The starting design is a 94-residue minibinder set against an FHA domain-containing protein from Leptotrichia, possibly just one domain of that protein.

Target sequence: MVGWLVCIAGAEKGKDFKIVSERNFLGRGEGMDIRIEGDMNISRKNHCSISYNPKNREFYITPGDANGLIYLSDEAVYNTRQLQSFDTLEIGESKFVFVEFCGQNFDWSKDKTKES

Starting binder: HPPADLRVLRAEARPIGPPYYDRHGRRVRPYLFRLEVELPDGRRVVHEEEVEVERVSERLVRQMAEAVLMAEYGVSHREARALVAEAGEIRAIN

The two are predicted to dock like this:
């Protein structure tokens, strides 16, 4: 688990969703890594995806095949965009906050290789 | 829901099991995150979440508390940070 996607508005409000290393596919259908069940404006499969690159410790959002646009901090996402911790995402009718547990702001190598 | 009437009494993460390797080969440990909040009417509410991370820190505990406050009480991130800044206790236990 490398981060959270936390629903702050919409049908899943109050729920958090685990983000794991590499690709996390978001949709309302069975088998999605991040499954949002109560929003019919979210595509069943691959509405978007959230990725964590363990080599550079960066997070990205990539739009999928959904008809509806997704918004990152009120800006429409047409292509892969980098996520920053506490960025807000609007997906379907739902709003989320993204939280990083692993990233440039949480340098785990600091605890293994660096002085205090 | 007026955010100024909420108080964070404590936020804590503590281990609830031994470390293990996840499906991606990362060494992680299960932690219980616990957030205790006093509501405007004086009631105390506890929010708990299980997370799998390599380590916890006070910074991570603060961020988890901020996210839960935004999700459960509809406060902005700025408001959540202000509430957590006034928390009675912040603990990260490895």
């Amino acid at each position: 688990m490398v981060g959270w996607l936390v629903c702050i508005a919409g049908a899943e409000k109050g729920k958090d969703f685990k983000i794991v290393s590499e690709r996390n596919f978001l949709g309302r259908g069975e088998g999605m890594d991040i499954r949002i069940e109560g929003d019919m404006n979210i595509s069943r499969k691959n509405h978007c995806s959230i990725s964590y690159n363990p080599k550079n410790r960066e997070f990205y959002i990539t739009p999928g095949d959904a008809n509806g646009l997704i918004y990152l901090s009120d800006e429409a996402v047409y292509n892969t965009r980098q996520l920053q911790s506490f960025d807000t995402l609007e997906i379907g009718e739902s709003k989320f906050v993204f939280v990083e547990f692993c990233g440039q702001n949480f340098d785990w190598s600091k605890d293994k290789t660096k002085e205090s | 829901h007026p955010p100024a009437d909420l108080r964070v009494l404590r936020a804590e993460a503590r281990p609830i099991g031994p470390p293990y390797y996840d499906r991606h080969g990362r060494r992680v440990r299960p932690y219980l995150f616990r957030l205790e909040v006093e509501l405007p009417d004086g009631r105390r509410v506890v929010h708990e979440e299980e997370v799998e991370v390599e380590r916890v820190s006070e910074r991570l505990v603060r961020q988890m508390a901020e996210a839960v406050l935004m999700a459960e009480y509809g406060v902005s991130h700025r408001e959540a940070r202000a509430l957590v800044a006034e928390a009675g206790e912040i603990r990260a236990i490895n």

Every structure and binding outcome here comes from computation, not measurement.

The binder lays its first helix and fourth strand across a largely aromatic surface. From the helix, Leu60, Met64, Ala67, Val68 and Met70 cover the target's Trp4, Phe86, Val97, Phe101 and Phe106. From the strand, Glu49, Val51 and Val53 meet the target's Met1, Trp4 and Phe101. Each step makes substitutions in the template, meaning the best binder so far.

## Step 1: Positions 24 and 72

The binder's His24, in a loop, rests against the target's Ser21, while Glu72, in the first helix, only grazes the target's Gly14. Is predicted binding better after His24 to Ser and Glu72 to Met?

Result: Better, yes. Both substitutions enter the template.

Ser24 only brushes Ser21, Met72 settles against Gly14, and the backbone of binder Ala71 gains a hydrogen bond to target Lys13. Methionine may suit the exposed backbone at a glycine better than a charged group does, but neither substitution can be credited alone.

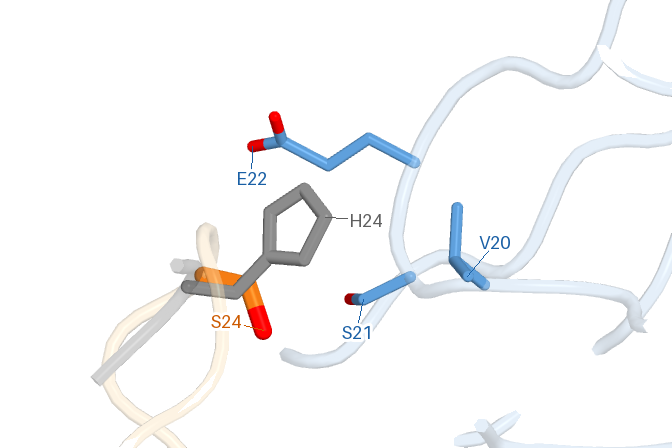
His24 to Ser near the target's Val20, Ser21 and Glu22, with the old side chain gray, the new one orange and target residues blue. The close-ups each come from a single predicted structure, whose polar contacts are dashed; the text goes by what most predictions agree on, which may be fewer bonds.

## Step 2: Position 12

Glu12, in the first strand, has no lasting contact with the target. If the template acquires Glu12 to Val, which way does modelled binding move?

Result: Probably nowhere. The template stays as it is.

Valine generally suits strands, but Val12 doesn't engage the target either.

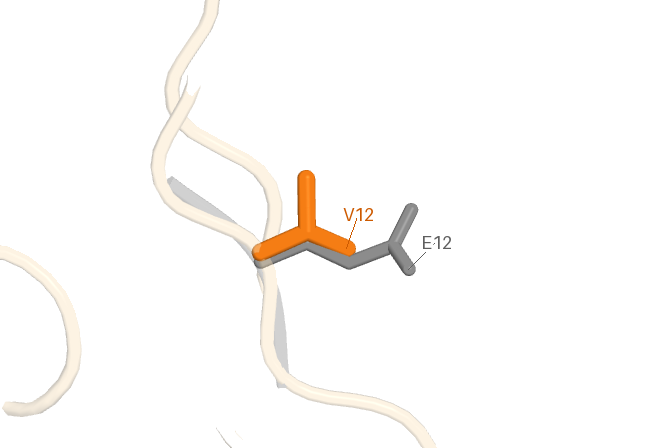
Glu12 to Val, with no target residue close enough to draw.

## Step 3: Positions 66 and 71

In the first helix, Glu66 leans on the target's Phe86, and Ala71 makes its backbone hydrogen bond to Lys13. Do Glu66 to Gln and Ala71 to Glu hurt or help predicted binding?

Result: They hurt badly, and are dropped.

The variant has no reliable placement on the target, so there are no contacts to read. Glutamine closely resembles glutamate, which points suspicion at position 71, where a long, charged side chain may not fit.

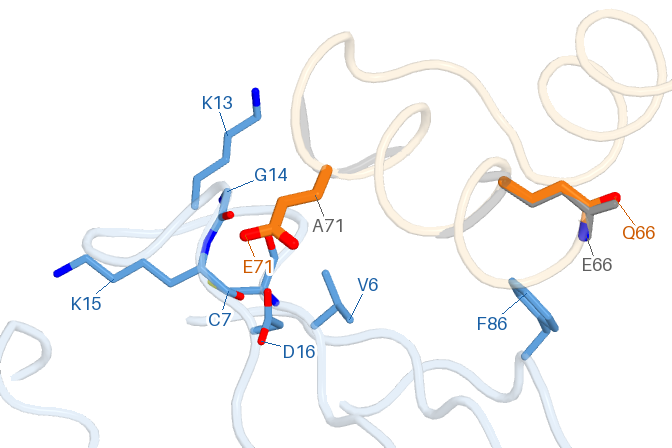
Ala71 to Glu and Glu66 to Gln, laid onto the earlier pose near the target's Lys13, Gly14, Asp16 and Phe86.

## Step 4: Positions 66 and 71 again

The same binder residues, still beside the target's Phe86 and Lys13, now change differently. Are Glu66 to Gly and Ala71 to Thr expected to be favourable for binding?

Result: No, strongly unfavourable. The template keeps both originals.

Again the binding arrangement is uncertain. Glycine and threonine both support a helix poorly, and threonine could crowd a space suited to alanine. Either substitution might be responsible.

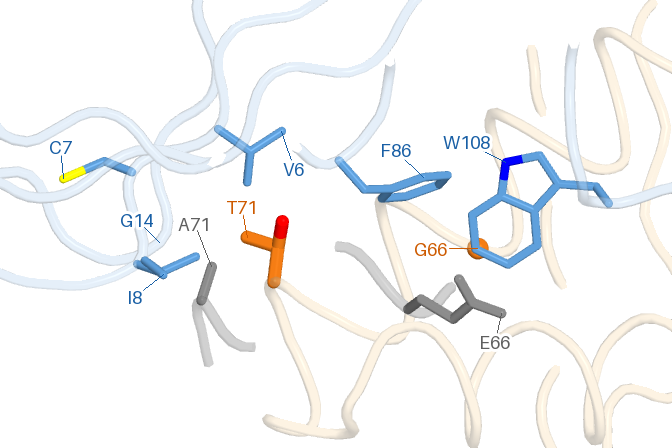
Ala71 to Thr and Glu66 to Gly, with target residues including Val6, Ile8, Gly14 and Phe86.

## Step 5: Position 70

Met70 reaches from the first helix to the target's Phe86 and Val97. Would you expect Met70 to Ala to destabilise the complex?

Result: Yes, the modelled complex is much less stable. Met70 stays.

Ala70 loses that packing and only skims the target's Ile8. Binder Arg26 loses target Val2, Arg59 stops packing against Asn105, and the Ala71 hydrogen bond goes. A new bond from binder Glu50's backbone to target Lys18 doesn't compensate. Alanine probably leaves a hydrophobic space unfilled.

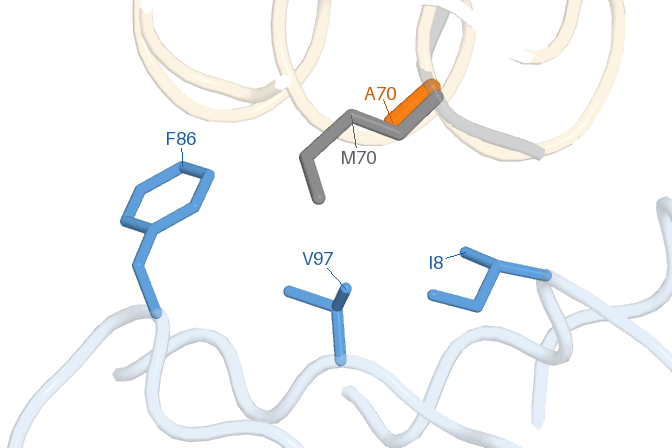
Met70 to Ala beside the target's Ile8, Phe86 and Val97.

## Step 6: Positions 26 and 51

Arg26, in the third strand, touches the target's Val2. Val51, in the fourth, nestles among the target's Met1, Trp4 and Phe101. Does predicted binding improve after Arg26 to Ala and Val51 to Leu?

Result: No, it's worse. Neither is kept.

Ala26 falls out of contact, and Leu51 retains only Met1. Binder Arg59 and Leu60 lose their packing with target Asn105 and Phe106, and the Ala71 hydrogen bond disappears. Leucine may fit between the rings less well than compact valine, though losing the arginine could matter too.

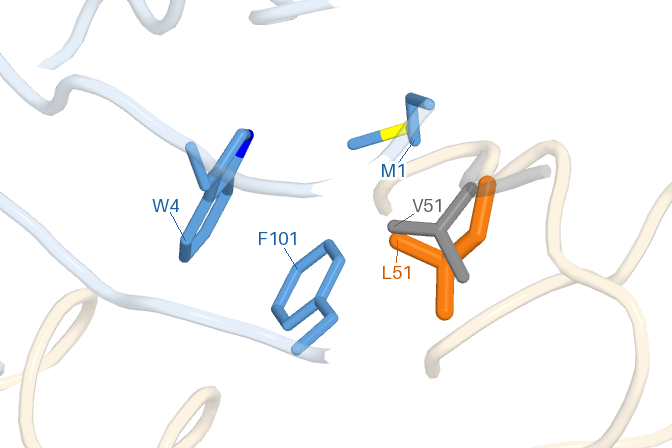
Val51 to Leu with the target's Met1, Trp4 and Phe101.

## Step 7: Positions 55 and 77

Arg55, in a loop, lies against the target's Trp108, and His77, in the second helix, meets the target's Phe86. With Arg55 to His and His77 to Tyr, where would computed binding go?

Result: Sharply downward, most likely. The template is unchanged.

No dependable bound structure emerges. Histidine lacks arginine's reach and steady positive charge, both useful against tryptophan, while tyrosine could be too large beside Phe86. The two effects can't be separated.

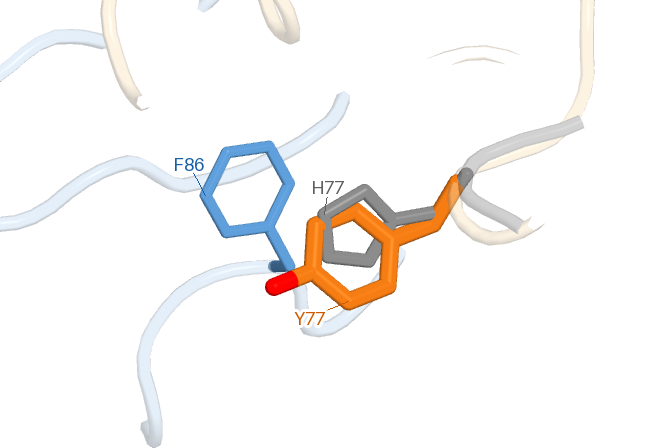
His77 to Tyr, laid onto the earlier pose beside the target's Phe86.

## Step 8: Positions 26 and 66

The binder's Arg26 contacts target Val2, and its Glu66 contacts target Phe86. Are Arg26 to His and Glu66 to Arg predicted to help or hurt?

Result: They hurt, and are set aside.

Arg66 still reaches Phe86, but His26 leaves Val2 and just grazes target Ser21. Binder Gln63 gains a hydrogen bond to target Ser85, while Arg59's packing with Asn105 and the Ala71 hydrogen bond are lost. Both variants lacking Arg26 fare worse, suggesting its length is useful, although each carries another substitution.

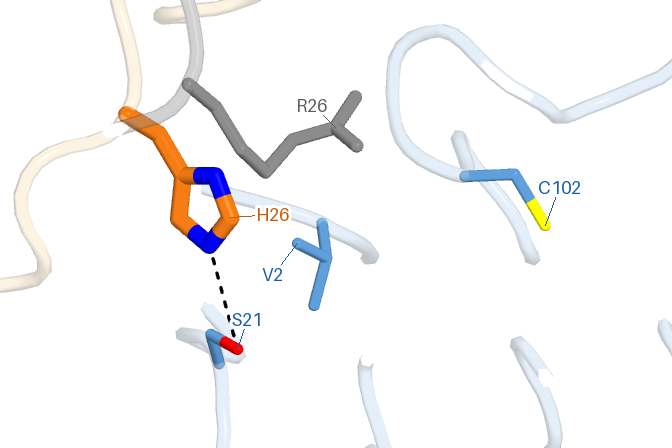
Arg26 to His with the target's Val2, Ser21 and Cys102.

## Step 9: Position 63

Gln63, in the first helix, sits against the target's Phe86. Is Gln63 to Asp a favourable change in the prediction?

Result: Yes, favourable. Asp63 joins the template.

The shorter, negatively charged side chain still touches Phe86, and the contacts don't explain the gain. Binder Ala71's hydrogen bond to target Lys13 disappears here too, so that bond seems dispensable.

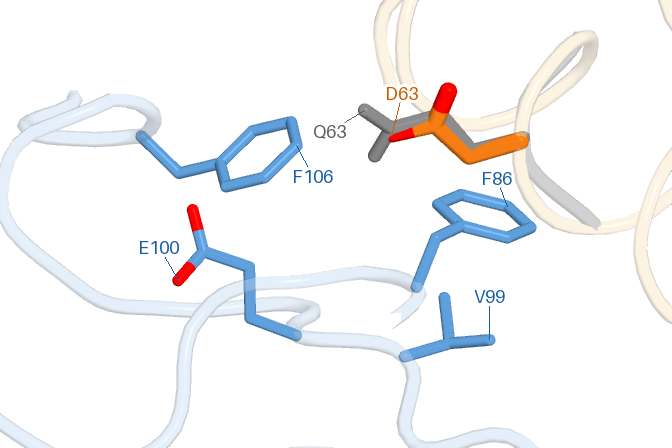
Gln63 to Asp with the target's Phe86, Val99, Glu100 and Phe106.

## Step 10: Position 49

Glu49, in the fourth strand, touches the target's Trp4 and lies near its Asp16, which is also negative. Should we expect Glu49 to Tyr to destabilise the complex?

Result: No, the complex is predicted to be more stable. Tyr49 is carried forward.

Tyr49 lies against Trp4 and Asp16 and hydrogen-bonds to the backbone of target Gly14. It probably helps by removing charge repulsion while supplying a ring and a hydroxyl. Binder Met72 loses its contact with Gly14, but Asp22 now bonds to the backbone of target Met1, and Arg23 touches target Val20 and hydrogen-bonds to Asn24.

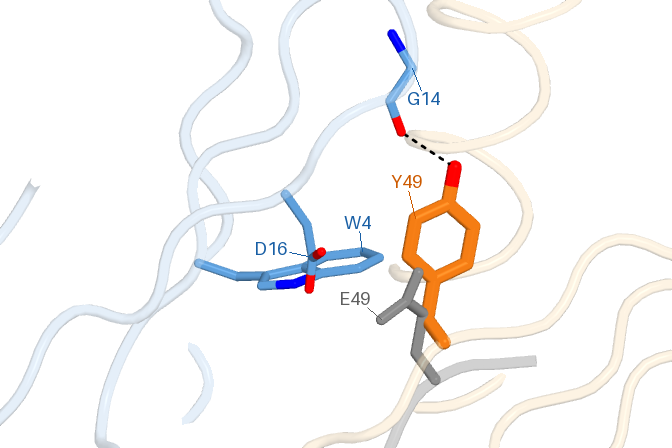
Glu49 to Tyr with the target's Trp4, Gly14 and Asp16.

## Step 11: Position 57

Ser57, in the loop before the first helix, touches the target's Trp108. Is modelled binding any better after Ser57 to Asn?

Result: No better, and about the same. Ser57 remains.

Asn57 keeps Trp108 and also reaches target Phe106. Either small polar residue seems adequate here, and an extra contact need not bring a gain.

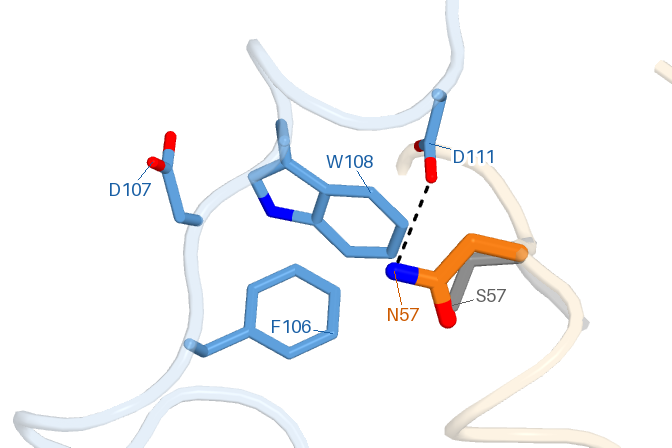
Ser57 to Asn with the target's Phe106, Asp107, Trp108 and Asp111.

## Step 12: Position 4

Ala4 sits in a loop near the binder's N-terminus, without a consistent target contact. If the template takes on Ala4 to Phe, how does predicted binding shift?

Result: It stays roughly flat, and the substitution isn't adopted.

Phe4 finds no partner either. An aromatic target surface offers little to a ring that can't reach it.

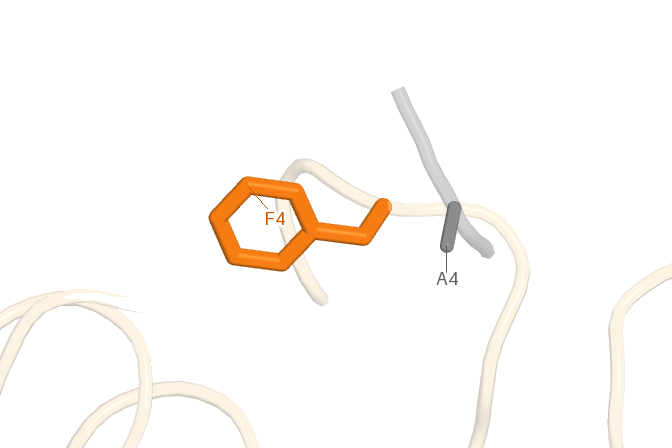
Ala4 to Phe, with no target residue near enough to show.

## Step 13: Position 12 again

The template now includes Asp63 and Tyr49, and its Glu12 remains clear of the target. In this setting, does Glu12 to Val hurt or help computed binding?

Result: Neither. Glu12 stays.

As before, the valine remains away from the interface, which likely explains the indifference.

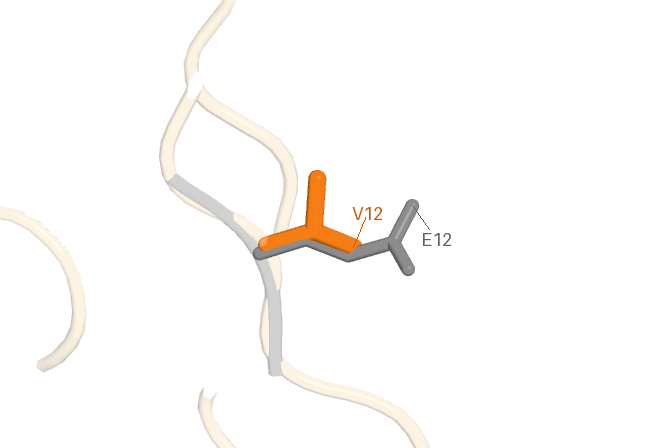
Glu12 to Val in the updated template, with no target residue within drawing range.

## Step 14: Position 70 again

The binder's Met70 still spans the target's Phe86 and Val97. Is Met70 to Phe predicted to favour binding?

Result: No, it is highly unfavourable. Methionine is retained.

This variant can't be placed on the target with confidence. Since alanine also fares badly, the site seems to need enough hydrophobic bulk in an adaptable shape. Methionine can bend where a rigid ring cannot.

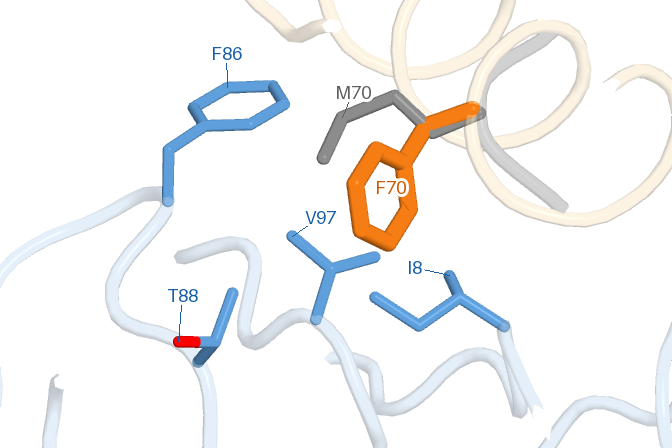
Met70 to Phe, laid onto the earlier pose among the target's Ile8, Phe86, Thr88 and Val97.

## Step 15: Position 67

Ala67, in the first helix, rests directly on the target's Trp4. Would you expect Ala67 to Trp to destabilise the complex?

Result: Yes, severely, according to the prediction. Ala67 is kept.

No trustworthy complex results. Alanine's lone methyl group probably lets the helix lie close to the target, leaving no room for tryptophan's double ring.

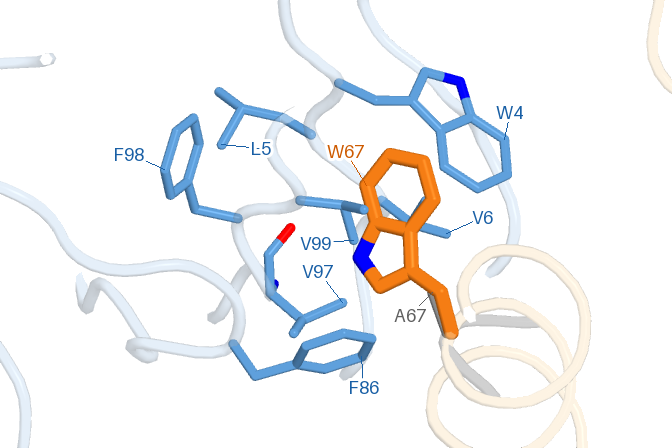
Ala67 to Trp, laid onto the earlier pose near the target's Trp4, Val6, Phe86, Val97 and Val99.

## Step 16: Position 58

Glu58, early in the first helix, makes no regular contact with the target. Does predicted binding get better with Glu58 to Leu?

Result: No, it is essentially unchanged. The template keeps Glu58.

Leu58 meets the target's tail from Lys112 to Glu115, with a backbone-to-backbone hydrogen bond to Lys112. Meanwhile, binder Asp22 and Ser24 lose their contacts with target Met1 and Ser21. The gains and losses may cancel, or the tail may be too mobile to offer much.

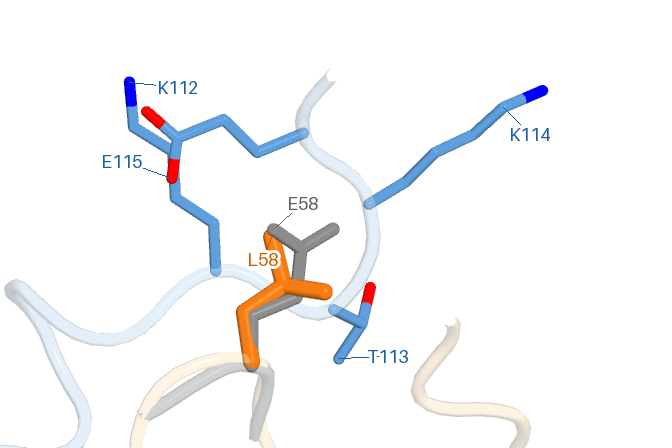
Glu58 to Leu with the target's Lys112, Thr113, Lys114 and Glu115.

## Step 17: Position 58 again

Glu58 to Arg reverses the charge of this same unengaged binder residue. Which way would modelled binding move?

Result: Probably nowhere. The template stands.

Arg58 forms no persistent target contact. With negative, hydrophobic and positive side chains faring alike, this position appears to matter little.

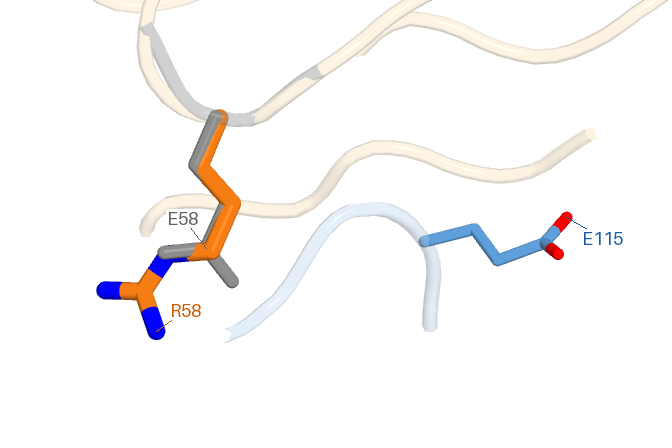
Glu58 to Arg with the target's Glu115.

## What this target wants

The best design is the template from step 10, carrying His24 to Ser, Glu49 to Tyr, Gln63 to Asp and Glu72 to Met. Its predicted binding is far better than the starting design's, and its modelled interface is confident.

Final binder: HPPADLRVLRAEARPIGPPYYDRSGRRVRPYLFRLEVELPDGRRVVHEYEVEVERVSERLVRDMAEAVLMAMYGVSHREARALVAEAGEIRAIN

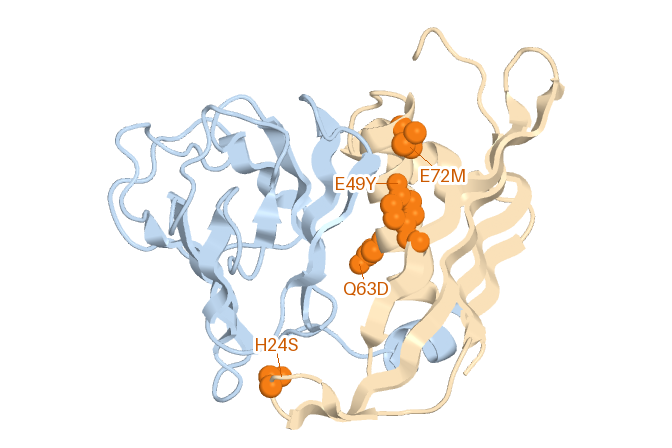
The final complex, with the target pale blue, the binder pale orange and the side chains that differ from the start as orange spheres.

The predictions favor a close hydrophobic fit over the target's Trp4, Phe86, Val97 and Phe101. The binder's Val51, Val53, Leu60, Met64 and Val68 supply much of it, alongside a small residue at 67 and flexible methionine at 70. Position 71, against target Ile8, probably needs to stay small too.

Around that core, they favor tyrosine at binder position 49, beside target Trp4, Gly14 and Asp16, and aspartate over glutamine at 63. Ser24 and Met72 are supported only as a pair. Arg26, Val51, Arg55, Glu66 and His77 are safest retained, though none is tested alone. In the final model, salt bridges also join binder Arg23 to target Asp33 and binder Glu52 to target Lys18.

The predictions argue against bulk at 67, alanine or a rigid ring at 70, and a negative charge next to the target's Asp16. The substitutions tried at 4, 12, 57 and 58 offer little expected gain, even when they add contacts.